A nanobody against a HigA family antidote protein

The target is a bacterial HigA family addiction module antidote protein: MLNPPHLGELIRESMDDVGWNVTETATRLGCERGTLSRLLNGKARISAKLALALEDIGWSTADHWMRLQASYELAQARRDRASAQRRAGAIHV

The starting binder is a nanobody of 115 residues: QLQLVESGGGLVQAGGSMRLSCAASRNIGGDSVGWHRQAPGKQRELVAKILRRIIIYADSVKGRFTISRDNTKNTVYLQMNSLKVEDTAVYYCAAYDFQTLERYWGQGTQVTVSS

Backbone model:
């Protein structure tokens, strides 16, 4: 499984495409700059409220964003489980 | 790494339709892929992009242009309907690879909309 990017990376790449900085993007989304910054830096998950805000500015649908968040979280959980199993099972036959 | 080749540009009358294609040298299902355009004397601007299930359009083309992807052919399409003279530009395919953090550009294809 490839390492899927955090949704913050997808949003940041999209901001670069349209030429918006963090402050401008937060204003257009109707959210606090700090809230957006934590998401962009991978420190927070996307919320349904923010997914709806992205939809309102025409960036896909909230459904798509929430599905991508779920896919990211599942991929992370699988990687974490695999890492824990490797640490617990140092020798295999 | 990633090579992008645009095709389908040319001359079209206002109100007409045109379809652009961007063929990639590898699978692009995990990449951000889209179209930018640059008219003479203007900055290059986003037209449309597709990233997994996320689709973004510039306001100026919403309802007229449609981006789509065929992962079996590693190709992204831009269907342009109701074309206006203001849509005249060089159209570039662009992709962003989230693994290498690099952006790749095609050579561009000219779209000219005559009145």
């Amino acid at each position: 499984m490839l390492n899927p990017p955090h949704l913050g990376e997808l949003i940041r790449e999209s901001m670069d495409d349209v030429g918006w900085n963090v402050t401008e993007t937060a204003t257009r989304l109707g959210c606090e700059r700090g809230t957006l910054s934590r998401l962009l830096n991978g420190k927070a998950r996307i919320s349904a409220k923010l997914a709806l805000a992205l939809e309102d500015i025409g960036w896909s649908t909230a459904d798509h964003w929430m599905r991508l968040q779920a896919s990211y979280e599942l991929a992370q959980a699988r990687r974490d489980r695999a890492s824990a199993q490797r640490r617990a099972g140092a020798i295999h036959v | 790494q990633l090579q992008l080749v645009e095709s389908g540009g040319g001359l079209v009358q206002a109100g007409g339709s045109m379809r652009l294609s961007c063929a990639a040298s590898r699978n692009i299902g995990g990449d951000s892929v889209g179209w930018h355009r640059q008219a003479p004397g203007k900055q290059r601007e986003l037209v449309a992009k597709i990233l997994r299930r996320i689709i973004i359009y510039a306001d100026s083309v919403k309802g007229r242009f449609t981006i789509s992807r065929d992962n079996t052919k590693n190709t992204v399409y831009l269907q342009m309907n109701s074309l206006k003279v203001e849509d005249t530009a060089v159209y570039y395919c662009a992709a962003y690879d989230f693994q290498t953090l690099e952006r790749y550009w095609g050579q561009g294809t000219q779209v000219t909309v005559s009145s």

The site comprises the target's N-terminal loop (Met1 to Pro5), a helix bearing Leu10, Glu13 and Asp17, and a loop and helix running from Ile57 to Ser71. Numbering is sequential along each chain and follows no antibody scheme. All structures here are modelled, and every verdict on binding is a prediction drawn from them, not a measurement. Each candidate is made from the template, the best design so far, and compared with it.

1. Q: What does F98N, in the binder's CDR3, do? A: The candidate ranks lower. Phe98 lies against target Pro5, Glu9, Leu10 and Glu13, whereas with Asn98 the model cannot place the binder reliably. A small polar amide is probably a poor substitute for a ring covering that surface.

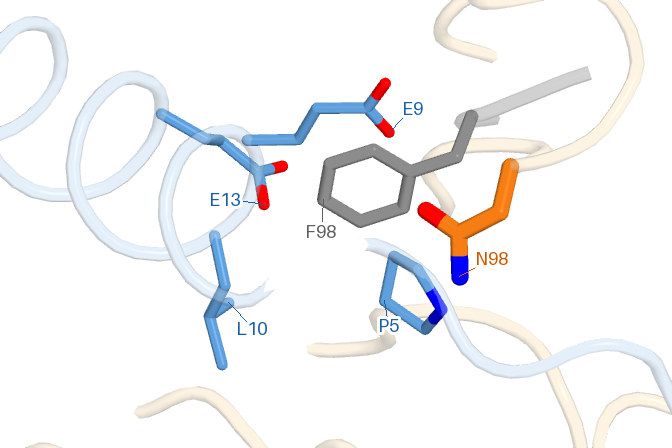
F98N is shown with the old side chain in gray, the new one in orange, and target Pro5, Glu9, Leu10 and Glu13 in blue. Throughout, dashed lines are the polar contacts of just the one model drawn; the text counts only contacts that most of the models share.

2. Q: How does R53V/I56Q, in CDR2, fare? A: It is predicted to impair binding. Binder Arg53 rests on target His64 and hydrogen-bonds through its backbone to Ser60 and His64, though its charge sits near target Arg67. Binder Ile56 leans on target Trp59. The candidate has no dependable binding geometry, so lost packing is only a plausible reason, and neither change can be singled out.

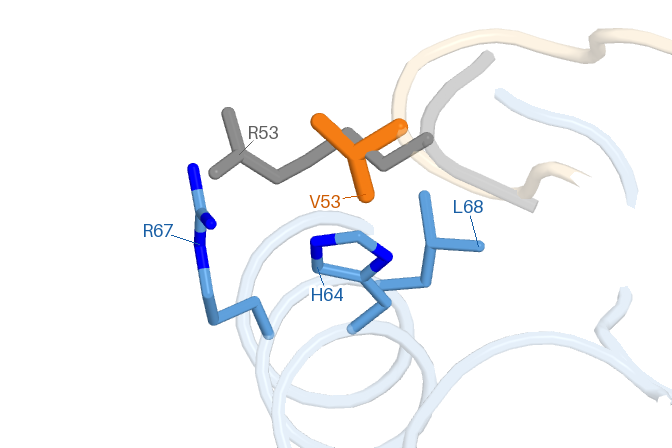
R53V is shown with target His64, Arg67 and Leu68.

3. Q: What follows from I55L, also in CDR2? A: The rank is about the same, and the template stays. Ile55 makes a backbone-to-backbone hydrogen bond with target Ser60, while Leu55 only grazes target Gly58. The contacts do not explain why losing that bond costs so little.

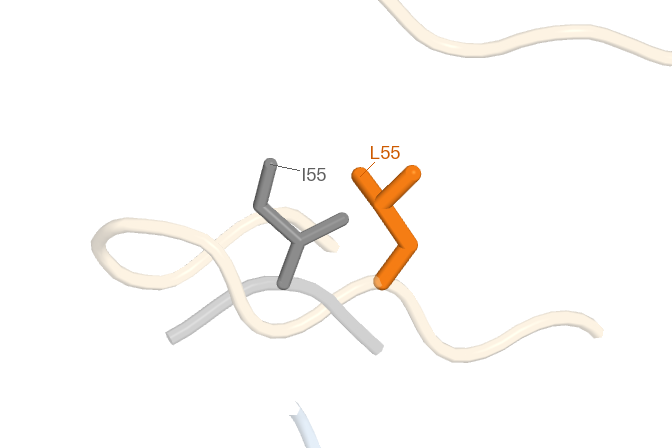
I55L is shown with no target residue close enough to be drawn.

4. Q: What about R103N in CDR3? A: This candidate is expected to be a weaker binder. Arg103 forms salt bridges with target Glu13 and Asp17, and with Asn103 the binder's placement becomes uncertain. The acidic face of the helix seems to favor a reach and a positive charge that asparagine lacks.

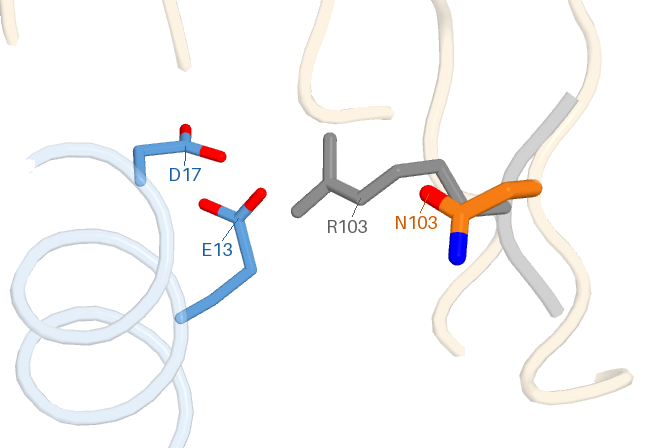
R103N is shown with target Glu13 and Asp17.

5. Q: Where does the CDR3 pair Y96W/F98D rank? A: It ranks far lower. In the template, Tyr96 and Phe98 both touch target Glu13, but the candidate yields no trustworthy complex. Asp98 would put a negative charge near target Glu9 and Glu13, a likely source of repulsion, although the bulkier Trp96 may contribute.

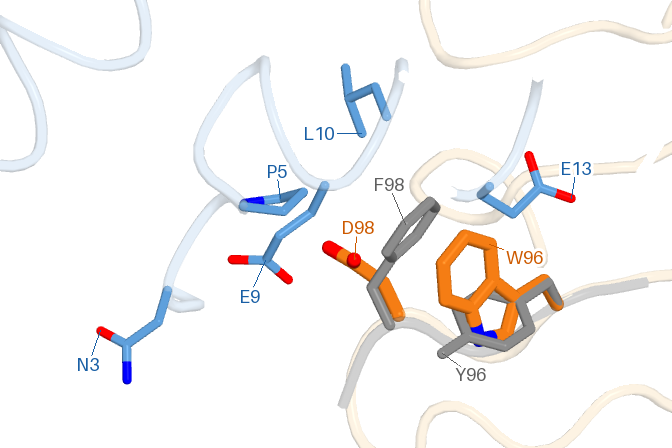
Y96W/F98D is laid onto the template's pose, with target Asn3, Pro5, Glu9, Leu10 and Glu13.

6. Q: What happens with I55N/Q99Y? A: By the model, the candidate is far less likely to bind. Binder Ile55 pairs with the backbone of target Ser60, and Gln99 in CDR3 hydrogen-bonds to the backbone of target Asn3. No reliable arrangement emerges after the changes, so the contacts cannot tell us which one matters.

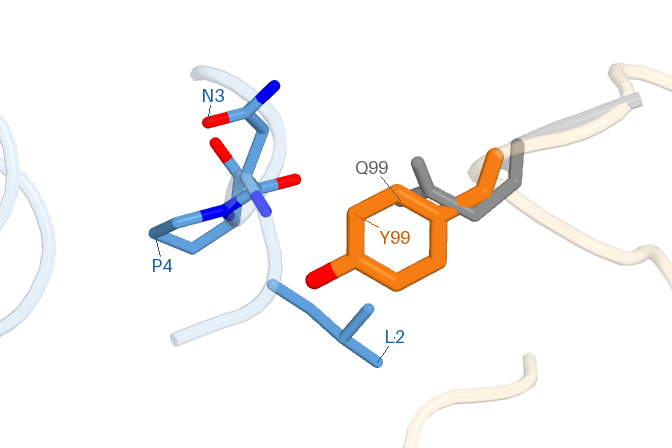
Q99Y is laid onto the template's pose, with target Leu2, Asn3 and Pro4.

7. Q: How does I54Y/F98K compare? A: It brings a large predicted loss. Ile54 in CDR2 nestles among target Leu10, Ser60, Trp65 and Leu68, where tyrosine may be too bulky. Lys98 would also replace the ring beside target Pro5 and Leu10 with a flexible, charged chain. Both explanations are inferences, since the model does not settle on a complex.

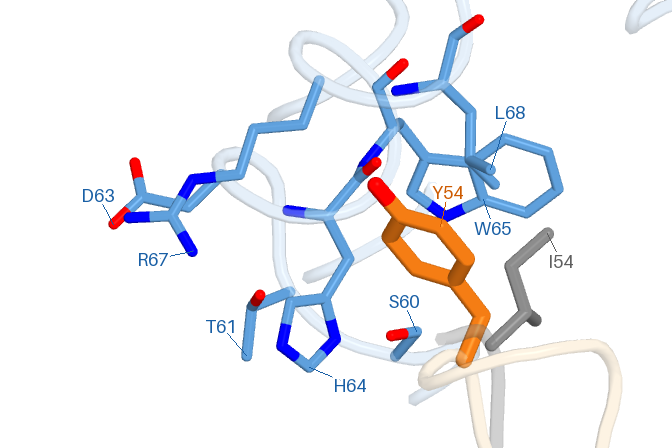
I54Y is laid onto the template's pose, with target residues including Ser60, His64, Trp65 and Leu68.

8. Q: What does R53Y do? A: It brings a large predicted gain, and this candidate becomes the template. Tyr53 keeps the backbone hydrogen bond to target His64 but gives up the one to Ser60. Its ring lies along target His64, Arg67 and Leu68, and it hydrogen-bonds to the backbone of Arg67 and Leu68. The likely benefit is that a close-fitting neutral ring replaces a positive charge beside Arg67. Its neighbors adjust too: binder Leu51 reaches target Pro5, binder Arg52 reaches target Pro4, and binder Ile54 trades target Leu68 for His64.

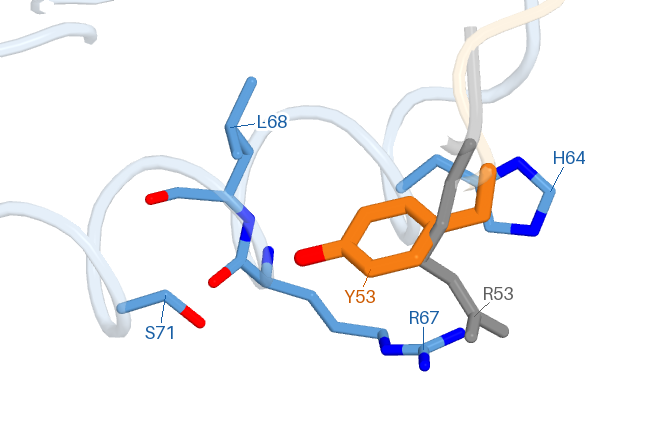
R53Y is shown with target His64, Arg67, Leu68 and Ser71.

9. Q: What comes of G29W/F98Y? A: The candidate ranks far lower. Gly29 in CDR1 brushes target Met1, whereas Trp29 finds no lasting partner. Tyr98 still covers target Pro5, Glu9 and Leu10 and now hydrogen-bonds to Glu13. Meanwhile, binder Tyr53 gains a backbone bond to target Ser60 but loses its bonds to Arg67 and Leu68 and its packing against Leu68. That loosening may explain the result, though it cannot be assigned to either change.

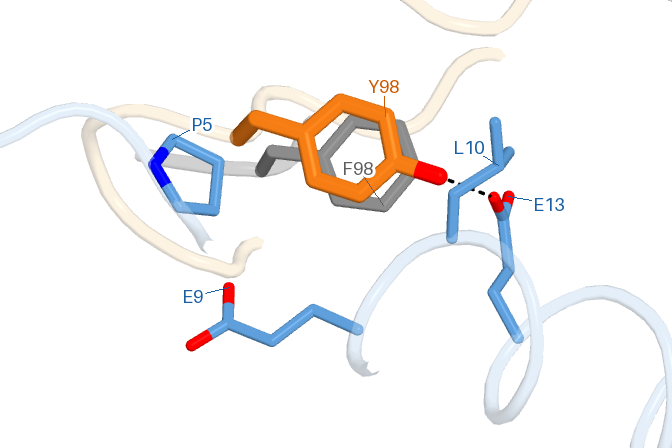
F98Y is shown with target Pro5, Glu9, Leu10 and Glu13.

10. Q: How does the CDR2 pair L51W/I55S fare? A: Predicted binding is essentially unchanged, and neither change is kept. Trp51 extends the contacts of Leu51 from target Pro5 and Leu10 to include Met1 and Leu68, and Ser55 preserves the backbone bond with target Ser60. However, binder Arg52 leaves target Pro4, and binder Tyr53 loses its bond to target Arg67. These shifts may cancel out.

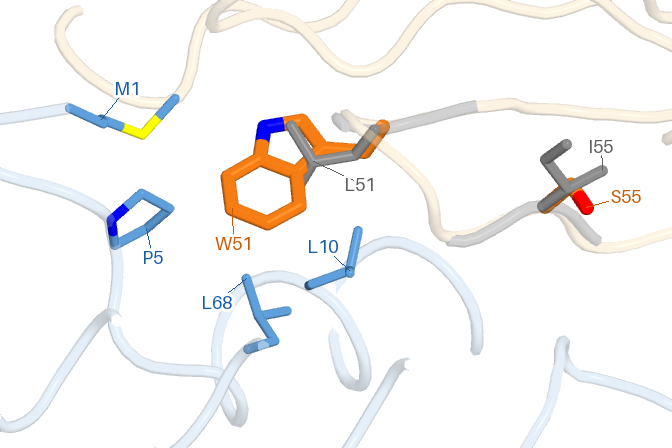
L51W/I55S is shown with target Met1, Pro5, Leu10 and Leu68.

11. Q: What about I55T? A: It is predicted to improve binding and joins R53Y in the template. Thr55 makes the same backbone-to-backbone hydrogen bond with target Ser60 as Ile55, so the contacts do not explain the gain. Perhaps a side chain that keeps isoleucine's branching near the backbone, while being smaller and more polar, suits this spot.

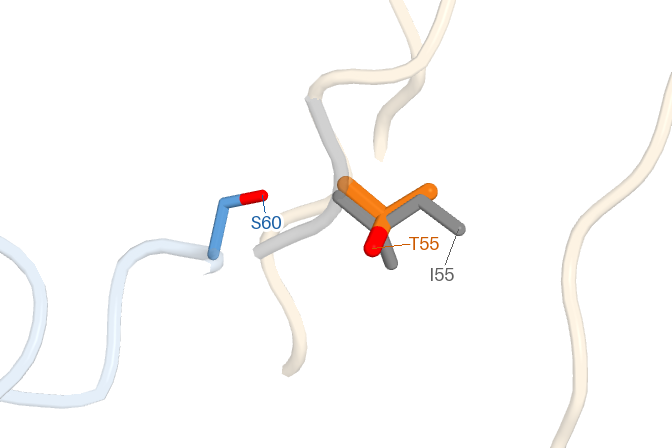
I55T is shown with target Ser60.

12. Q: What is the effect of S32R/I54G? A: The candidate is expected to be a much weaker binder. Ser32 in CDR1 hydrogen-bonds to target Glu13, while Arg32 forms a salt bridge with it and bonds to target Ser14 and the backbone of Leu10. But the binder now sits differently. The packing of Ile54 against target Leu10, Ser60, His64 and Trp65 gives way to a backbone bond from Gly54 to target Asp17. The new polar contacts apparently do not make up for that packing, though either change could drive the move.

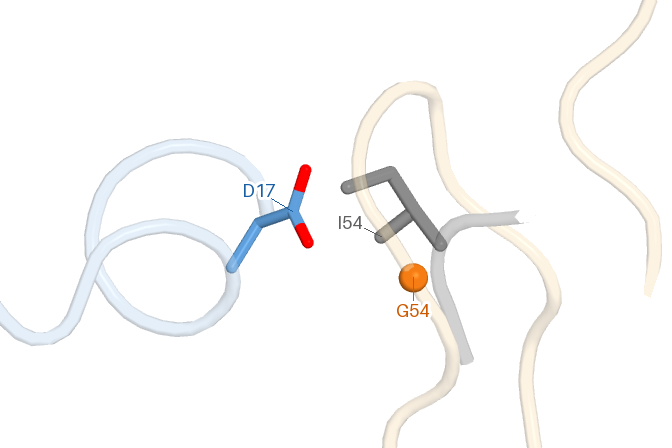
I54G is shown with target Asp17, with the old binder laid onto the new pose.

13. Q: Where does F98G rank? A: It ranks far below the template. Where Phe98 covers target Pro5, Glu9, Leu10 and Glu13, Gly98 makes only faint contact with Pro5 and Glu9. Like F98N, this single change suggests that the ring itself matters, and glycine may also make CDR3 more flexible.

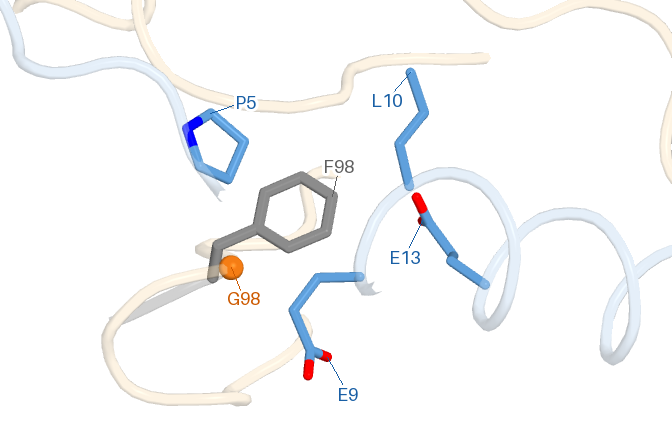
F98G is shown with target Pro5, Glu9, Leu10 and Glu13.

14. Q: What happens with G30S/Y96H? A: The candidate is more likely to bind, by the model, and both changes enter the template. Gly30 in CDR1 only skims target Leu2 and Pro5, whereas Ser30 rests against Leu2 and hydrogen-bonds to the backbone of Leu2 and Asn3. His96 touches target Glu13 just as Tyr96 does. A small polar residue plausibly suits the exposed backbone of the target's loop, but neither change is tested alone.

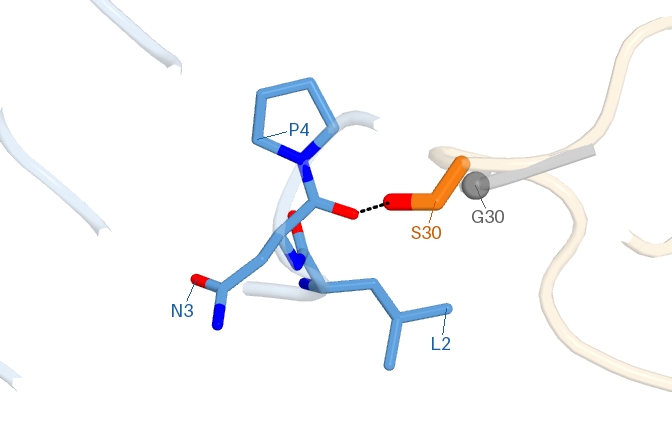
G30S is shown with target Leu2, Asn3 and Pro4.

15. Q: What does N27E, in CDR1, do? A: It leaves the rank about level and is not carried forward. Asn27 has no persistent contact with the target, and Glu27 scarcely reaches target Met1. The position seems too peripheral for the added charge to matter.

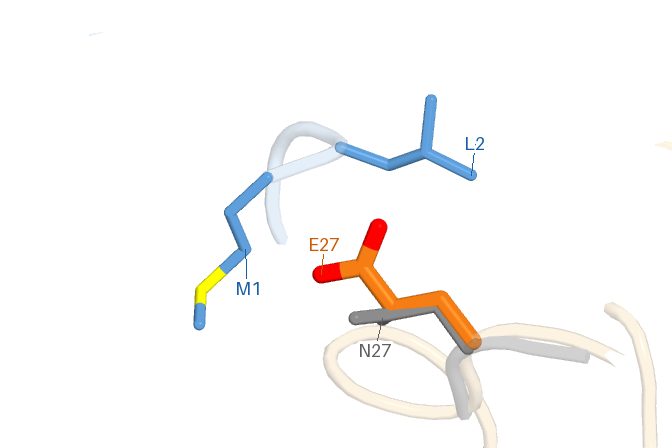
N27E is shown with target Met1 and Leu2.

16. Q: How does Y53T compare? A: It is predicted to impair binding greatly. Thr53 retains the packing and backbone bond with target His64 but loses all of tyrosine's contacts with Arg67 and Leu68. Binder Ser30 also loses its bond to target Asn3, and binder Leu51 leaves target Pro5. Since threonine is neutral too, tyrosine's advantage probably depends on reach and shape as well as on the absence of charge.

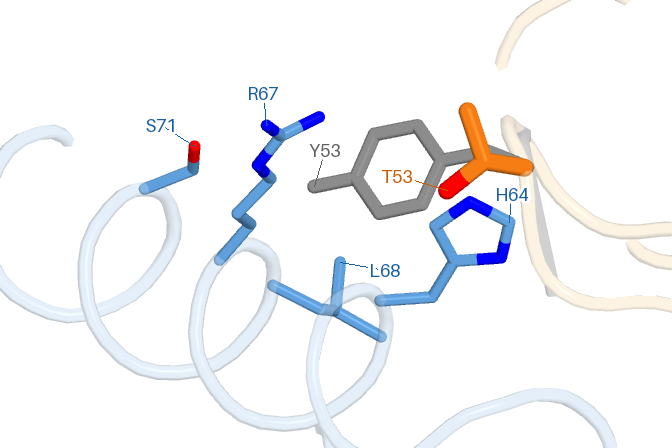
Y53T is shown with target His64, Arg67, Leu68 and Ser71.

The best design overall carries G30S/R53Y/I55T/Y96H, ranks far higher than the start and has a confidently predicted interface. Its sequence is: QLQLVESGGGLVQAGGSMRLSCAASRNIGSDSVGWHRQAPGKQRELVAKILRYITIYADSVKGRFTISRDNTKNTVYLQMNSLKVEDTAVYYCAAHDFQTLERYWGQGTQVTVSS

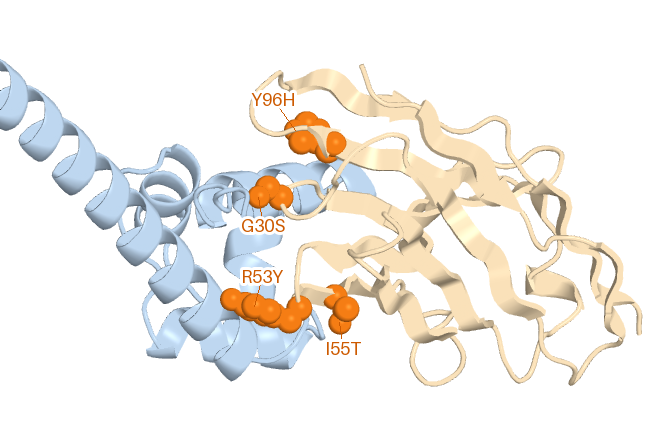
The whole final complex is shown with the target in pale blue, the binder in pale orange, and the side chains that differ from the start as orange spheres.

What does this target want from a binder? The predictions favor aromatic rings at binder positions 53 and 98: tyrosine along target His64, Arg67 and Leu68, and phenylalanine over target Pro5, Glu9, Leu10 and Glu13. Aliphatic side chains at binder positions 51, 54 and 56 cover the nonpolar surface around target Leu10, Trp59 and Trp65, though none is changed in isolation. Opposite target Glu13 and Asp17, the predictions favor positive charge, supplied by binder Arg103 and the untested Lys49, with a hydrogen bond to Glu13 from binder Ser32.

Beside the target's loops, the favored binder residues are small and polar: Thr55 at target Ser60, and Ser30, tested only together with His96, at target Leu2 and Asn3. The predictions argue against shrinking Phe98, replacing Arg103 with a short neutral residue, or putting either arginine or a short side chain at position 53. They also counsel caution at position 54, where both tyrosine and glycine appear in pairs with large predicted losses.